Q: A tyrosine stands among the aliphatic and charged side chains on a helical face of this Azospirillum plasmid stabilization protein. What does that face want from a 64-residue minibinder?

Target: MEPGSDASRVPCIPQGRQGRLTALRVIQSPRAKRDVIDHYTRIGLRNEDAAEHFLMAVARAVSRIAERPDIGSTRLWRNPALRGVRAWPVIGFERYIVYYRRQTPDSLRILRLLHGAVLPEGALRTPD

Starting binder: SLEEYVEEKAEELQNKELTPEEKREIIREVFRPLRESIESGEGEEAIELFLEVFEKFLYYFINQ

A: Each mutant is compared with the template, the best design so far. All structures and effects on binding are a prediction model's plausible guesses, not measurements.

Q: Binder F31, in helix 2, rests against that tyrosine, target Y40, and L55. How does F31->L alter recognition?

A: Predicted recognition worsens. The mutant cannot be placed reliably, so its contacts are unknown; leucine may fill the space less well.

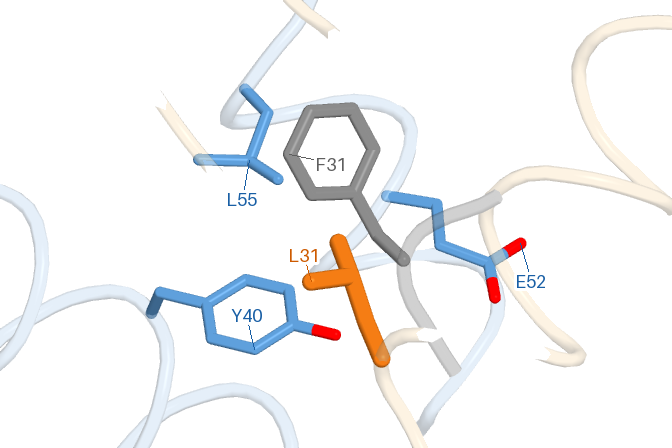
F31->L, with the old side chain gray, the new orange, and target Y40, E52 and L55 blue. Dashes in these pictures mark polar contacts in a single prediction; the description keeps to bonds found in a majority of the models.

Q: Binder R28, in helix 2, forms a salt bridge with target D49 and touches target E52. Is R28->K better, worse or equivalent?

A: A better predicted binder, and the new template. Lysine keeps the E52 contact without the bridge, so the contacts don't explain the gain.

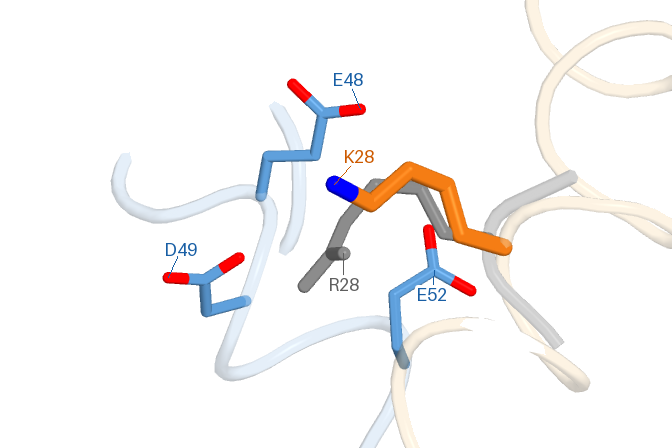
R28->K beside target E48, D49 and E52.

Q: Would you keep or drop K28->P, replacing that lysine against target E52?

A: Drop it; predicted binding suffers. No dependable arrangement emerges, probably because proline, lacking a backbone NH, disrupts helix 2.

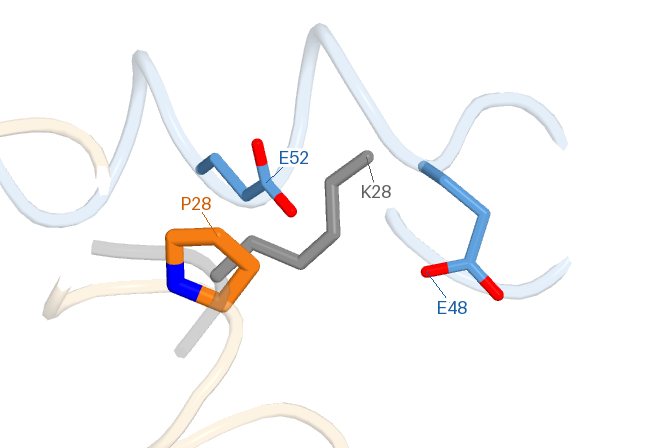
K28->P beside target E48 and E52.

Q: Binder E36, in helix 2, has no lasting target contact. True or false: E36->R would outperform the template.

A: True, as predicted, and it is carried forward. Arginine pairs with target E48, while binder R32 gains salt bridges to target D49 and E52. A positive charge likely suits this acidic patch.

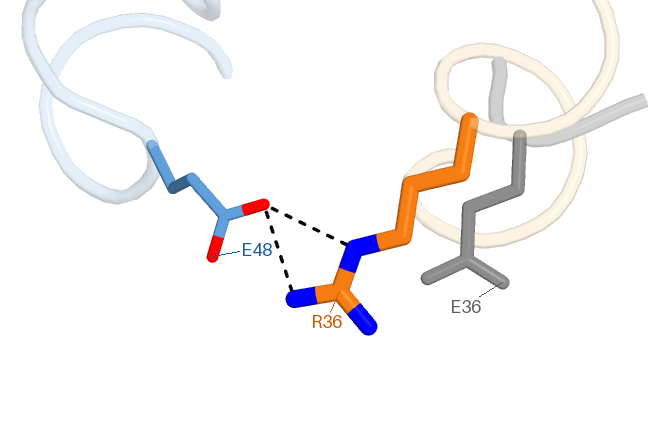
E36->R beside target E48.

Q: Binder I27, in helix 2, meets target E52, L55 and M56. Judge I27->F: does binding drop, hold or climb?

A: Predicted binding climbs, and F27 joins the template. The ring covers target L55, M56 and A59, plausibly filling this nonpolar patch better.

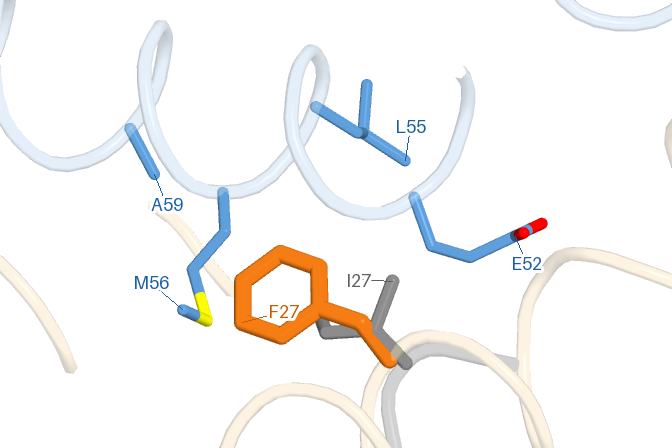
I27->F beside target E52, L55, M56 and A59.

Q: Evaluate F27->Q, which replaces that ring on target L55, M56 and A59.

A: It probably underperforms the template by a wide margin. Glutamine retains only M56, and its polar amide seems a poor cover for hydrophobic surface.

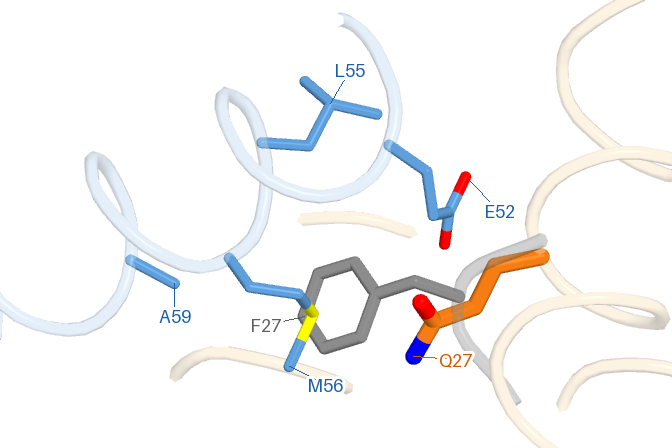
F27->Q beside target E52, L55, M56 and A59.

Q: Binder L51, in helix 3, lies against target K33 and I37. How does L51->E alter recognition?

A: Modelled recognition improves, so the template takes it. Glutamate touches the same residues. Its charge may complement K33, though no salt bridge appears.

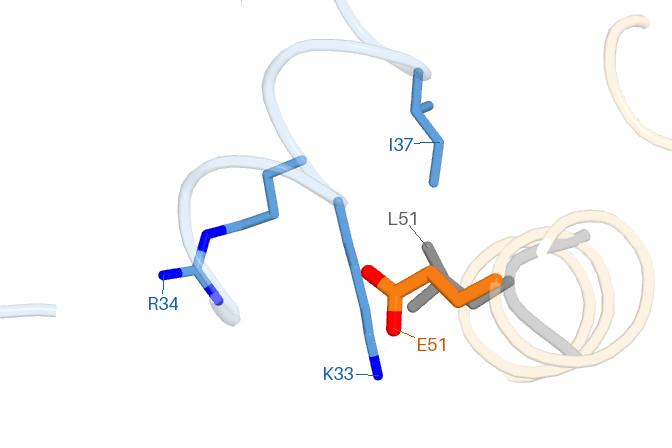
L51->E beside target K33, R34 and I37.

Q: Binder F61, in the terminal loop, contacts target A59 and R60. Is F61->Y better, worse or equivalent?

A: Equivalent in the prediction, so F61 stays. Tyrosine meets the same partners, suggesting its hydroxyl adds little.

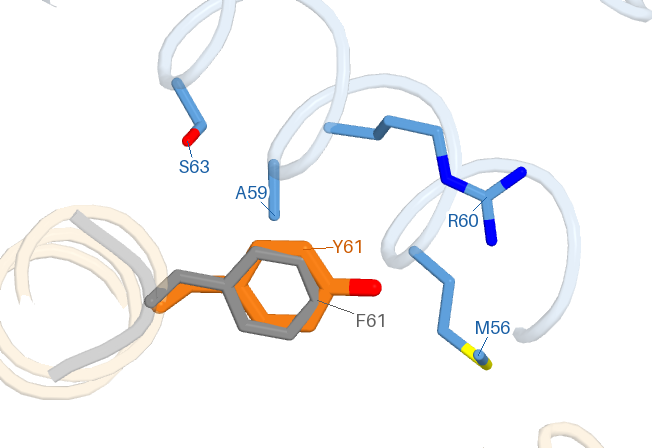
F61->Y beside target M56, A59, R60 and S63.

Q: The binder's own E52, in helix 3, has no consistent target partner. Keep or drop E52->K?

A: Either way; expected binding doesn't shift, and the template stands. Lysine finds no partner either, which likely explains the tie.

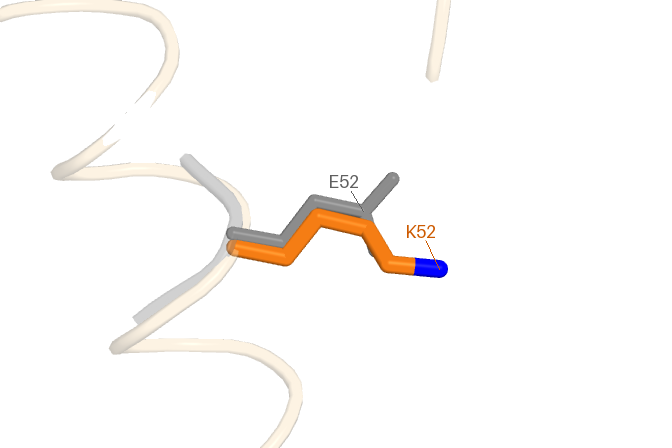
Binder mutation E52->K, with no target residue close enough to draw.

Q: Binder R35, in helix 2, lies along target Y40, T41 and G44 and bridges to target E48 and E52. True or false: R35->S would outperform the template.

A: False, it is predicted to underperform. Serine touches only Y40, apparently lacking the reach and charge to engage the glutamates.

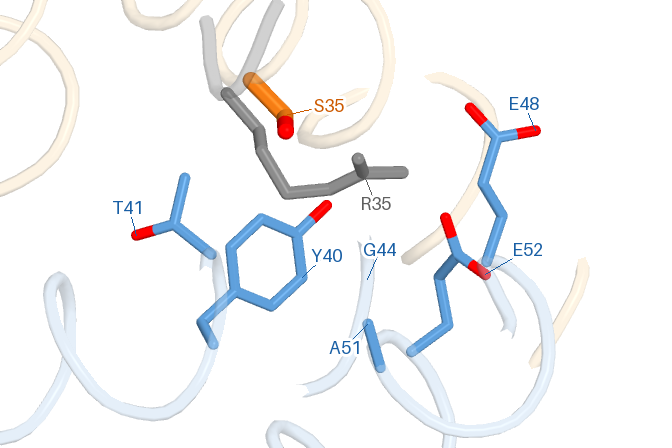
R35->S beside target Y40, T41, G44, E48 and E52.

Q: Binder I47, in helix 3, grazes target I37. Judge I47->L: which way does binding go?

A: It holds steady in the model, and I47 stays. Leucine sits more firmly on I37, while binder R35 loses its bridge to target E52; these might offset each other.

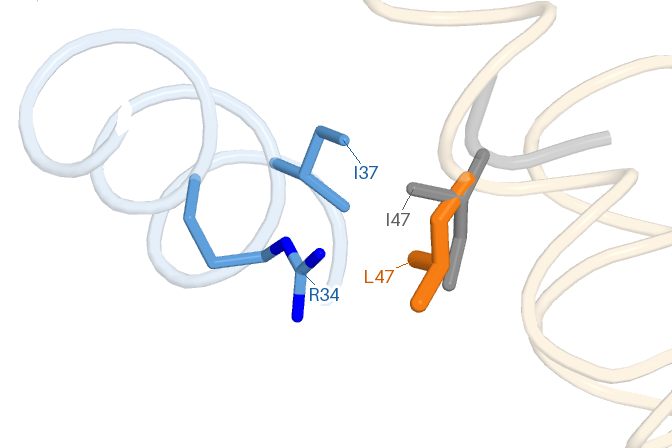
I47->L beside target R34 and I37.

Q: In helix 2, binder R24 pairs with target D49 and touches E52, H53 and M56, while binder I38 brushes target I37 and T41. Binder loop residue I62 meets target V26, S63 and A66. Evaluate R24->I/I38->L/I62->K.

A: It probably outperforms the template, and replaces it. I24 keeps the old contacts except the bridge, L38 settles against target I37 and T41, and K62 only skims target S63. Closer packing may help, but no single mutation can be credited.

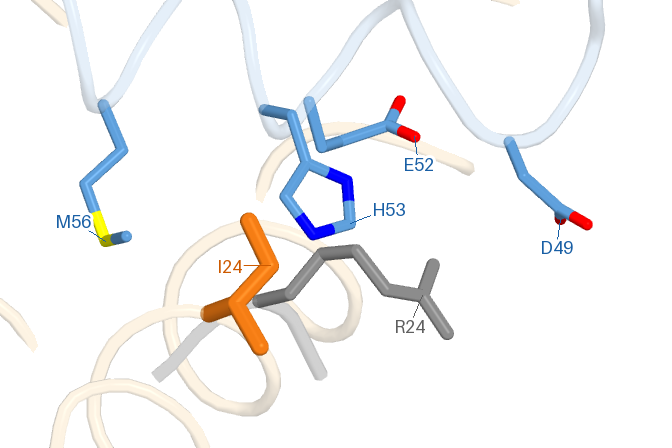
R24->I beside target D49, E52, H53 and M56.

Q: Binder E51 touches target K33 and I37; binder L58, also in helix 3, meets target Q28, A59 and V62; binder F61 covers target M56, A59 and R60. How does E51->D/L58->I/F61->Y alter recognition?

A: Predicted recognition worsens sharply. D51 loses target I37, I58 loses target Q28, and Y61 loses target M56 while hydrogen bonding to R60. F61->Y alone was neutral on an earlier template, so suspicion falls on the shorter aspartate, the beta-branched isoleucine, or the combination.

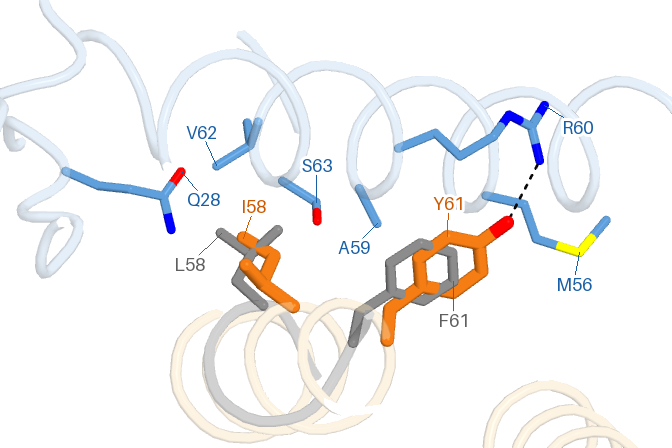
L58->I/F61->Y beside target Q28, M56, A59, R60 and V62.

Q: Binder E42, in the loop after helix 2, makes no regular target contact. Is E42->R better, worse or equivalent?

A: A worse predicted binder. Arginine has no stable partner either. Elsewhere, binder I24 loses target E52 and H53, and binder F27 loses target L55, so the effect may be indirect.

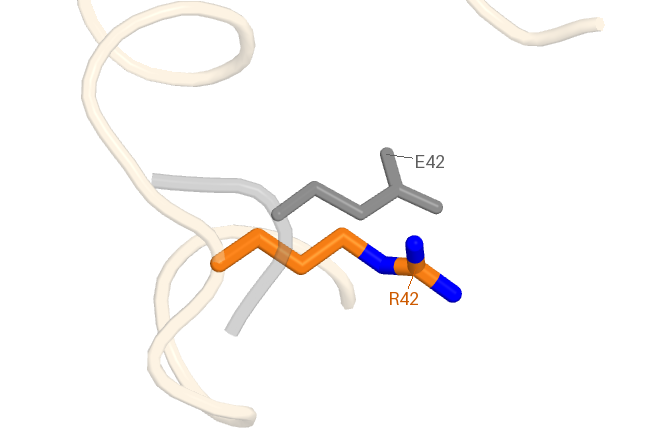
E42->R, with no target residue close enough to draw.

Q: Binder E39, in helix 2, has no persistent target contact in this template. Keep or drop E39->Q?

A: Either way; computed binding is about level, so E39 stays. Glutamine brushes target T41, G44 and L45, perhaps too lightly to matter, and binder R35 loses its bridge to target E48.

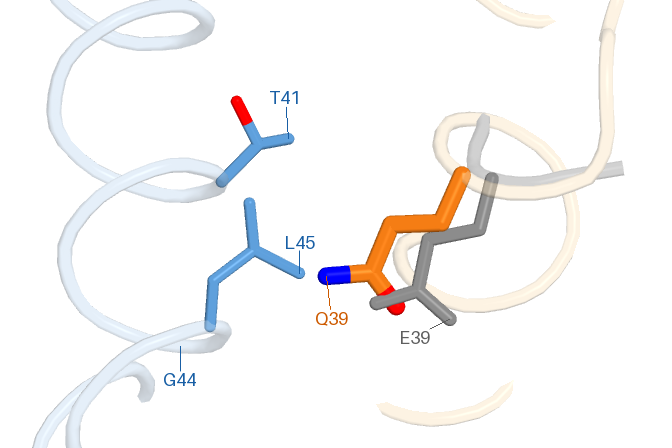
E39->Q beside target T41, G44 and L45.

Q: Binder F31 now touches target L55 and makes a backbone hydrogen bond to target Y40. True or false: F31->L would outperform this template.

A: False, it is predicted to fall far short. Leucine keeps L55 but loses the hydrogen bond, and binder I24 and R32 lose contacts too. The ring may help seat helix 2, which would fit both leucine mutants.

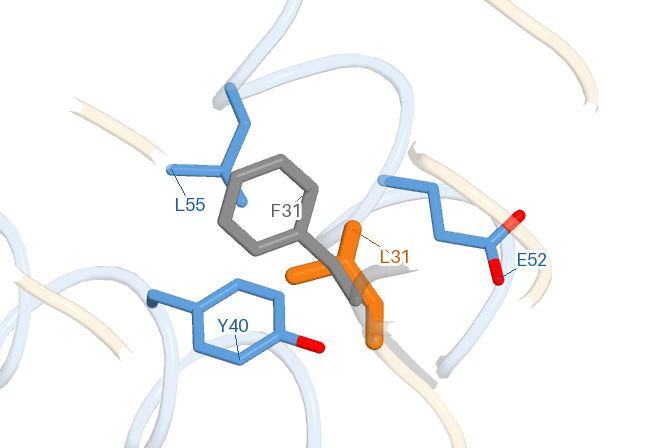
F31->L beside target Y40, E52 and L55.

Q: Which design comes out best overall?

A: The one carrying R24->I/I27->F/R28->K/E36->R/I38->L/L51->E/I62->K. It is predicted to bind far better than the start, with a confidently modelled interface.

Its sequence: SLEEYVEEKAEELQNKELTPEEKIEIFKEVFRPLRRSLESGEGEEAIELFEEVFEKFLYYFKNQ

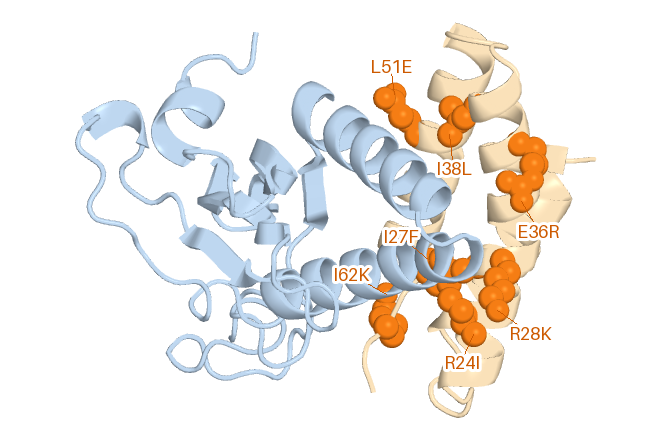
The final complex, with the target pale blue, the binder pale orange and mutated side chains as orange spheres.

Q: So what does this target want from a binder?

A: The predictions favor a hydrophobic centre with complementary charges around it. Phenylalanines at binder positions 27 and 31 together cover target L55 and M56. Binder F50 and F54, never varied, extend that centre over target V36, while binder L58 and a ring at 61 meet target A59.

Facing target E48, D49 and E52, they favor long, positive side chains: binder R35 and R36 alongside the unvaried R32, with lysine preferred at 28. Binder position 51 favors glutamate over leucine, near target K33. Binder I24, L38 and K62 are supported only as a set.

On the binder, they argue against glutamine at 27, proline at 28, leucine at 31, serine at 35, and D51, I58 and Y61 together. Positive charge is not favored everywhere: it changes little at binder position 52 and harms predicted binding at 42.